User: The target is a HIRAN domain-containing protein from Novosphingobium.

Target sequence: MPVILDRATRPGAAPINADLLPVPGGETRFLFLHGKGEFRHEIVRTSHYQPELKAIAGNGDALRRKHECIATLDLDEDHTNSRGDVTVTIDEVVIGYCPRTLTTQFREWLKRWHLSHAMVKCSAVIVTVVDRSGGNGPNYRVKIDIELPFRMTVE

Starting minibinder: GIKPTFDEFMELAAPYRAELKELVKNGGSMRELIAEVMKKLPEYVKSSLAVFGGILYLMIKDEIAAEEN

Structure prediction before any mutation:
Amino acid sequence: MPVILDRATRPGAAPINADLLPVPGGETRFLFLHGKGEFRHEIVRTSHYQPELKAIAGNGDALRRKHECIATLDLDEDHTNSRGDVTVTIDEVVIGYCPRTLTTQFREWLKRWHLSHAMVKCSAVIVTVVDRSGGNGPNYRVKIDIELPFRMTVE
Amino acid sequence: GIKPTFDEFMELAAPYRAELKELVKNGGSMRELIAEVMKKLPEYVKSSLAVFGGILYLMIKDEIAAEEN
């Protein structure tokens, strides 16, 4: 005797994310925040993630000081260690946080449009800074390319 | 192809906002709203409808809830 399990119906509206709606062909979708190629937002607290940044940028192109890539932005609502920071992830590794002014606008934008669970991406660049002595090794900085007001597409 | 921004999608949907709101007031689901939007909007927005249509549904649900309180 097969038992038919009734899937729980969900009352009210659910948060938006790439997995909420049927997608033909099973494609993964995300929201992309576009910029003008100026890379004006510097990511903060990257000093804590130098080994990670070296692993991403330092081995692939020793002759270049810039490594272009895609970053994922995530609103960190865990109240134990942050004040609603926006984490920046490259290659699935956290490498820093958005600056405060961008964080404020991103939080307001996510709230306004019910996007708290959406995967959000943007263009980024890892900049390698080498001092003249070379004694401390390279220092990696990260910038992201997002214009304001936000210009968003589904990708 | 051309992909709409969220702002462009909202502008395209604006003429239908009242009709879509009545659909939701009458118990229409997110999928039913997306289906109506698909009928009314240009073909090129269809690739974005799973996300942007869902956002529109949630916005309309919030509006309805605010009016009832």

All structures and binding outcomes here are computed predictions, not measurements.

What does P4→S do in the binder's opening loop?

Advisor: Predicted binding is sharply reduced. P4 only grazes the target's M152 and T153, yet with serine the binder cannot be placed reliably. Proline restricts the backbone, so it may hold this loop in a shape that suits the target. The starting sequence remains the working design.

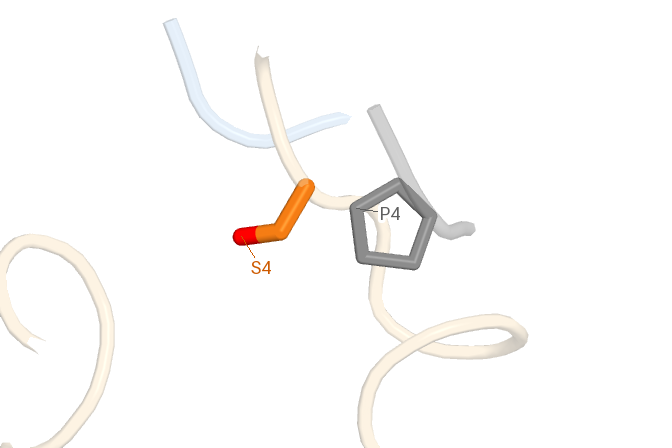
P4→S is shown with the old side chain in gray and the new in orange; target residues, blue in these close-ups, are too distant to appear here. In every panel, a dashed line is a polar contact in that particular model; some don't hold up in repeat predictions, and the text doesn't count them.

User: What about L58→S, in the third helix?

Advisor: That leaves predicted binding essentially unchanged. L58 rests against the target's I16 and H114, whereas serine just brushes W113. The binder shifts, and its M30 leaves the target's L21. These contacts appear dispensable here, but with nothing gained, L58 stays.

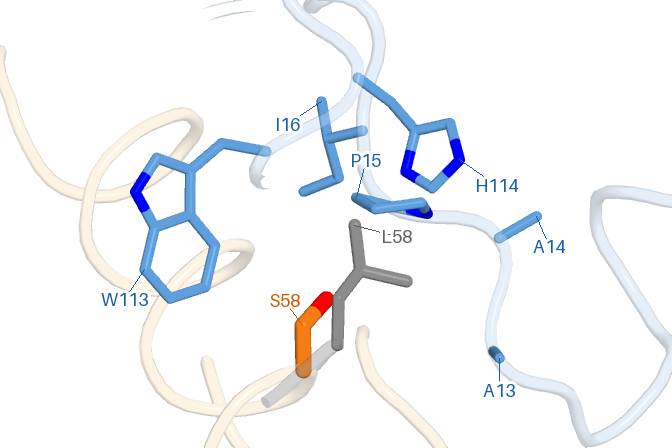
L58→S is shown near the target's I16, W113 and H114.

User: How does F52→H fare, in the same helix?

Advisor: It greatly reduces predicted binding. F52 lies along the target strand at M152, T153 and V154, and the histidine variant has no dependable bound arrangement. Histidine keeps a ring but is smaller and more polar, which suggests that a ring alone is insufficient.

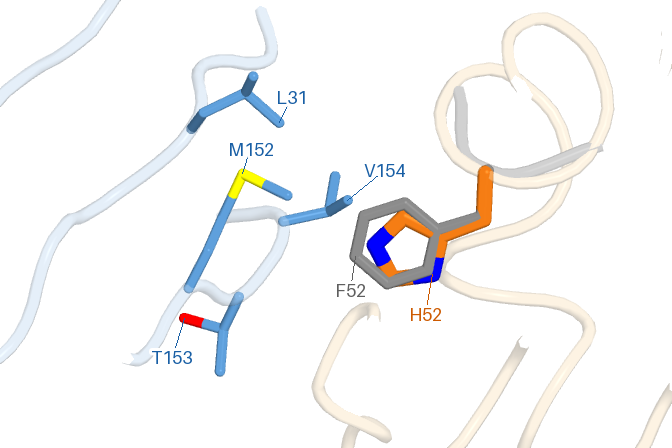
F52→H is laid onto the earlier pose beside the target's L31, M152, T153 and V154.

User: And F52→V?

Advisor: Predicted binding is again much reduced, and the binder's placement is uncertain. Valine is hydrophobic, but short and branched, so it probably cannot cover the stretch of strand that phenylalanine does.

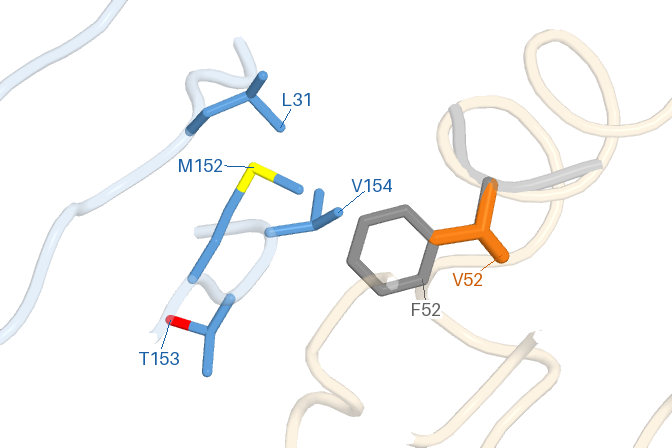
F52→V is overlaid on the earlier pose with the target's L31 and M152 to V154.

User: What happens with F52→G?

Advisor: Here too, predicted binding is strongly reduced. Glycine removes the side chain that meets the strand, and no convincing complex emerges. It may also loosen the helix. Together, the swaps suggest that this position needs both bulk and hydrophobicity, and the working design keeps F52.

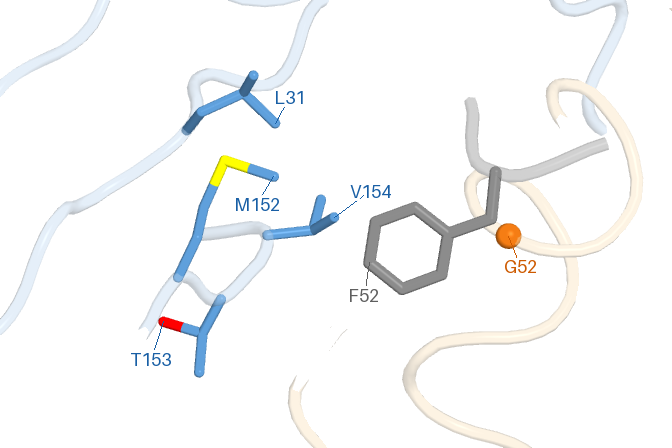
F52→G is shown against the target's L31, M152, T153 and V154.

User: What does V45→D do, in the loop before the third helix?

Advisor: It improves predicted binding. V45 has no lasting contact with the target, while aspartate forms a salt bridge with the target's R29. The binder also repositions: its F6 meets the target's W109, its S47 meets R29 and its L58 meets W113, while its M30 leaves L21. Pairing opposite charges plausibly drives the gain, though the new packing may contribute. D45 joins the working design.

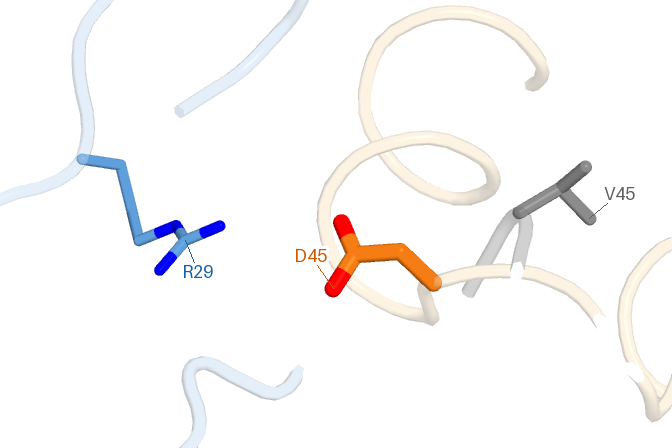
V45→D is shown with the target's R29, the old binder laid onto the new pose.

User: With D45 in place, what about K3→Y in the opening loop?

Advisor: Predicted binding is reduced by a wide margin. K3 sits near the target's R29, another positive charge, and tyrosine only skims R29 and V154. The binder's F6 loses the target's W109, although its R31 gains a salt bridge with D19. Removing a repulsion might be expected to help, so these contacts do not readily explain so large a drop. K3 stays.

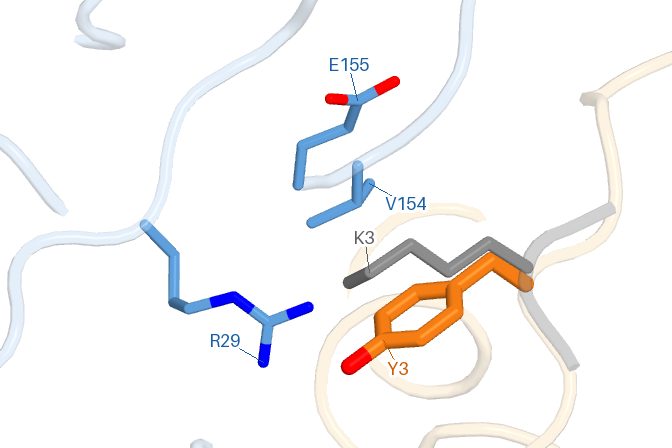
K3→Y is shown near the target's R29, V154 and E155.

User: And T5→I, in that same loop?

Advisor: Predicted binding is about the same. Threonine lies against the target's T153, and isoleucine against R151 in a shifted pose. The binder's F6 trades the target's W109 for W113, its I55 gains L115, and its L58 loses W113. The gains and losses seem to cancel, and T5 is retained.

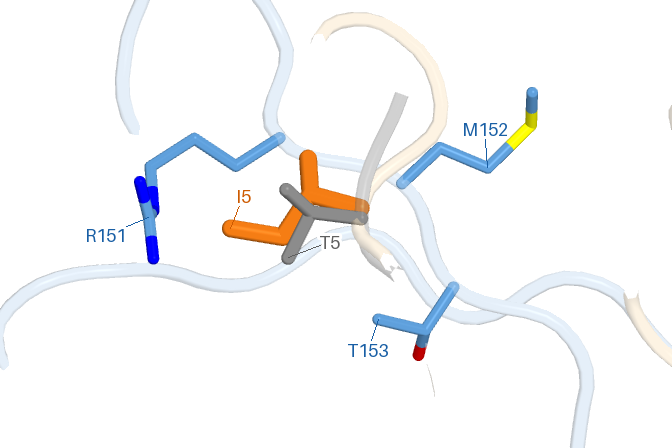
T5→I is shown beside the target's R151, M152 and T153.

User: How does R31→W turn out, in the second helix?

Advisor: This swap reduces predicted binding. R31 donates a hydrogen bond to the backbone of the target's D19, whereas tryptophan leans on A14 as the binder moves. The bulky ring may be awkward to accommodate, and it is not carried forward.

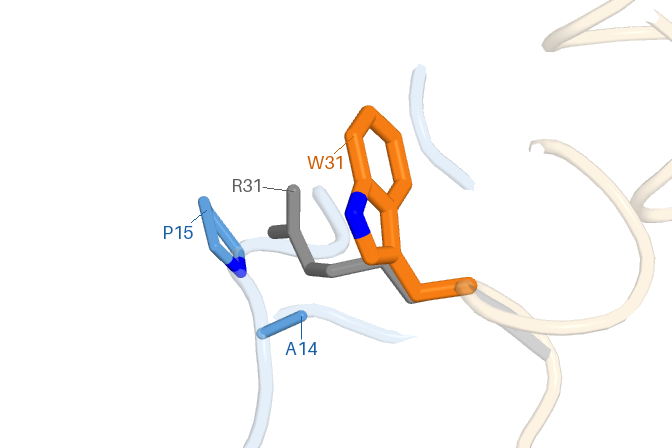
R31→W is shown by the target's A14 and P15, with the old binder laid onto the new pose.

User: What about R31→H?

Advisor: With histidine, predicted binding is roughly unchanged. The pose moves and the hydrogen bond to the target's D19 disappears, with no stable contact replacing it. That bond therefore looks expendable, so tryptophan's penalty more likely comes from its size or the pose it favors. The working design keeps R31.

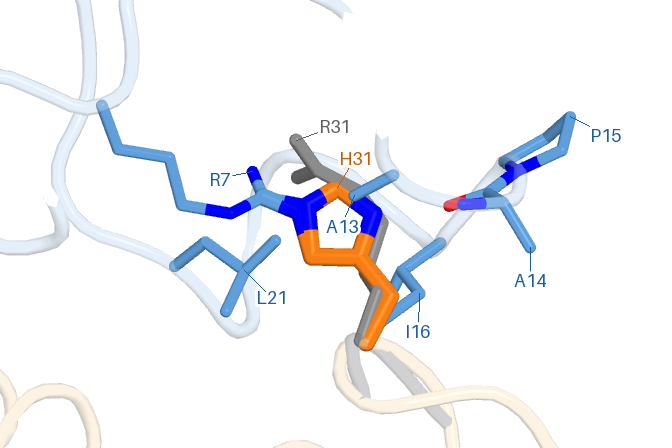
R31→H is shown near the target's A14, P15, I16 and L21, with the old binder laid onto the new pose.

User: Back in the opening loop, what does K3→I do?

Advisor: Predicted binding is reduced. Where lysine sits close to the target's R29, isoleucine settles against T153. The binder's F6 and L58 also lose the target's W109 and W113, respectively. Both uncharged replacements do worse than lysine, perhaps because its charge complements the target's E155, its salt-bridge partner in the starting design. K3 stays again.

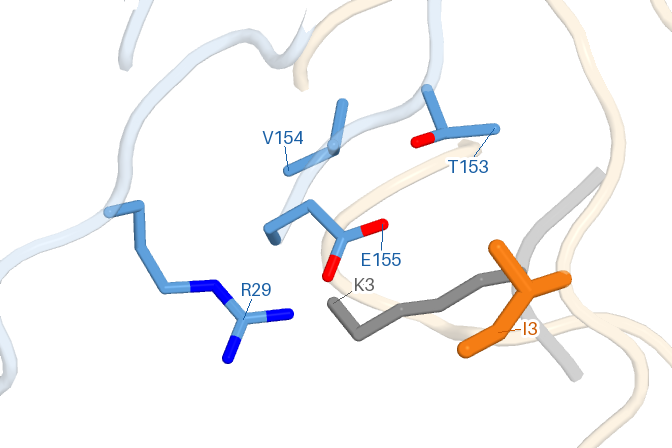
K3→I is shown with the target's R29, T153, V154 and E155.

User: And V51→R, in the third helix?

Advisor: The variant's predicted binding is severely reduced. V51 nestles against the target's V154, and with arginine no trustworthy pose is found. A long, charged side chain probably fits poorly into this close hydrophobic contact, so V51 is kept.

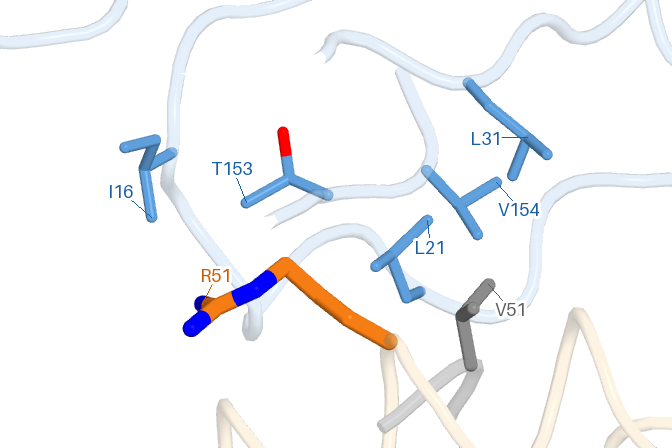
V51→R is shown among the target's I16, L21, L31, T153 and V154.

User: What comes of S47→A, near the start of that helix?

Advisor: Predicted binding is improved. Serine both touches the target's R29 and hydrogen-bonds to it, while alanine keeps only the packing. The contacts alone do not account for the gain, but alanine favors helices and has no hydroxyl to strip of water, either of which could help. The working design now carries D45 and A47.

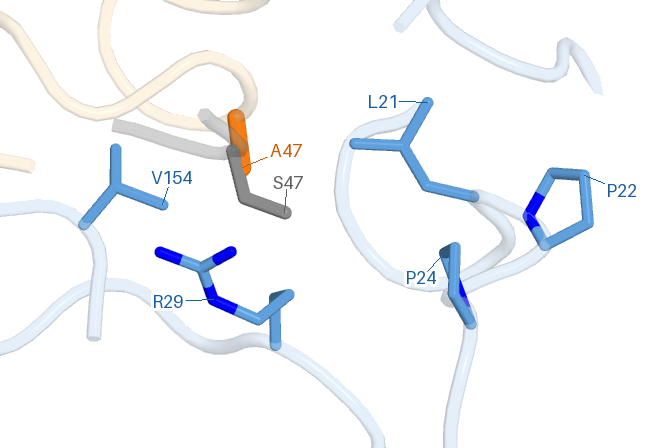
S47→A is shown near the target's P24, R29 and V154.

User: What about M59→D, farther along the helix?

Advisor: That swap improves predicted binding. Methionine rests on the target's W113; aspartate preserves that contact and adds a salt bridge with R112. As the pose adjusts, the binder's F6 and M10 reach the target's W113, and its I55 reaches I16. In exchange, its L58 leaves W113, and its D45 and D62 lose their salt bridges to R29 and R112, respectively. An acid here may pair with R112 while allowing better packing around W113. D59 is carried forward with D45 and A47.

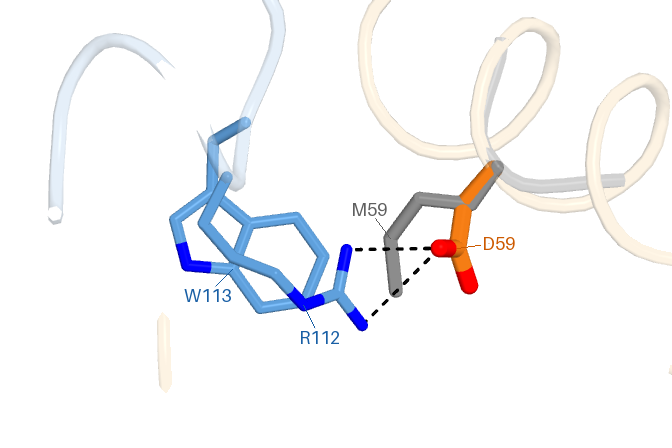
M59→D is shown with the target's R112 and W113, the old binder laid onto the new pose.

User: How does A47→V compare with that design?

Advisor: There is no appreciable change in predicted binding. Valine contacts the target's R29 as alanine does, while the binder shifts and its L58 loses the target's I16. The extra bulk seems tolerated without adding anything, so A47 remains.

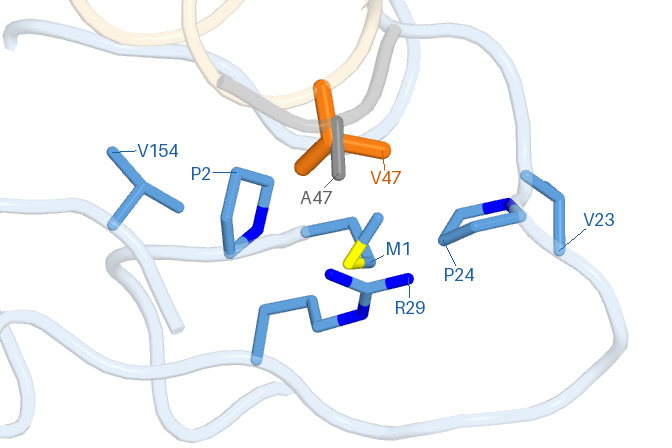
A47→V is shown beside the target's V23, P24, R29 and V154.

User: And E68→Q, near the binder's C-terminus?

Advisor: Predicted binding is effectively unchanged. Glutamate makes only glancing contact with the target's R7, and glutamine has no consistent partner. The pose shifts, taking the binder's I55 and L58 off the target's I16. This peripheral charge appears to matter little, and E68 stays.

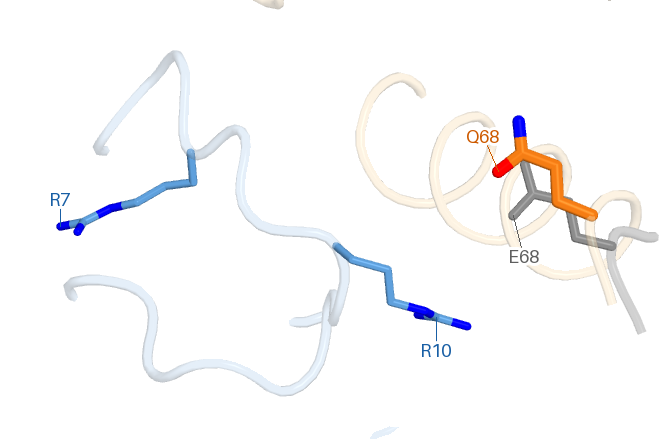
E68→Q is shown near the target's R7 and R10.

User: What does F6→L do, in the first helix?

Advisor: It leaves predicted binding much as it is. Like phenylalanine, leucine sits against the target's W113 and M152 and makes a backbone-to-backbone hydrogen bond with M152; it also reaches W109. In the shifted pose, the binder's D45 regains its salt bridge with the target's R29, while its I55 and L58 lose I16 and its D59 loses W113. An aromatic ring seems optional here, but the working design keeps F6.

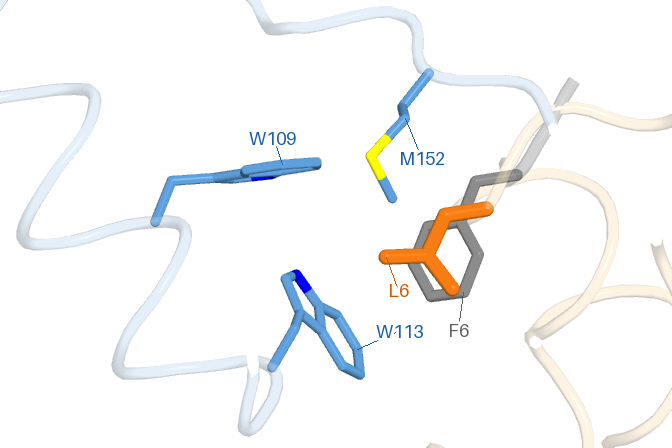
F6→L is shown with the target's W109, W113 and M152.

User: Which design is best overall, and what does this target want from a binder?

Advisor: The best combines V45→D, S47→A and M59→D. Its predicted binding is greatly improved over the start, and its interface is modelled with confidence.

Final sequence: GIKPTFDEFMELAAPYRAELKELVKNGGSMRELIAEVMKKLPEYDKASLAVFGGILYLDIKDEIAAEEN

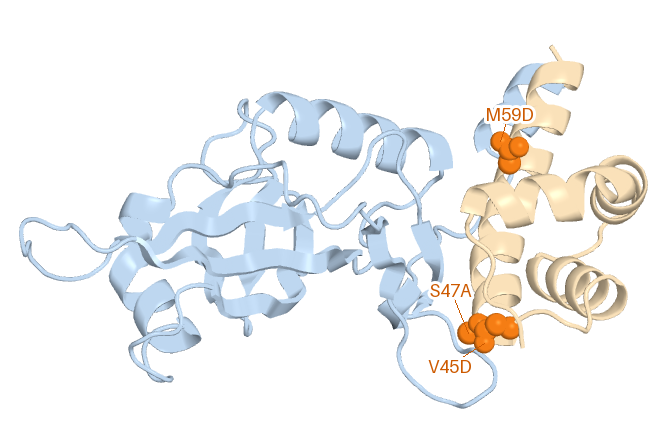
The whole final complex is shown with the target in pale blue, the binder in pale orange and the side chains that differ from the start as orange spheres.

The predictions favor hydrophobic coverage of the target strand from M152 to V154, with a large nonpolar ring at binder position 52 and a compact nonpolar side chain at 51. Binder position 6 hydrogen-bonds to that strand through its backbone and accepts phenylalanine or leucine. The binder's F6, M10 and I55 gather around the target's W113, though no variant tests M10 or I55.

Around this core, the predictions favor aspartate at binder positions 59 and 45, near the target's R112 and R29, although the D45 salt bridge comes and goes with the pose and is absent from the final complex. They also prefer alanine or valine to serine at 47, and lysine at 3 and proline at 4 in the opening loop. Binder positions 5, 58 and 68 tolerate the swaps tried.

The changes they disfavor are a smaller or more polar side chain at 52, arginine at 51, serine in place of P4, tyrosine or isoleucine in place of K3, and tryptophan at 31, where histidine is tolerated.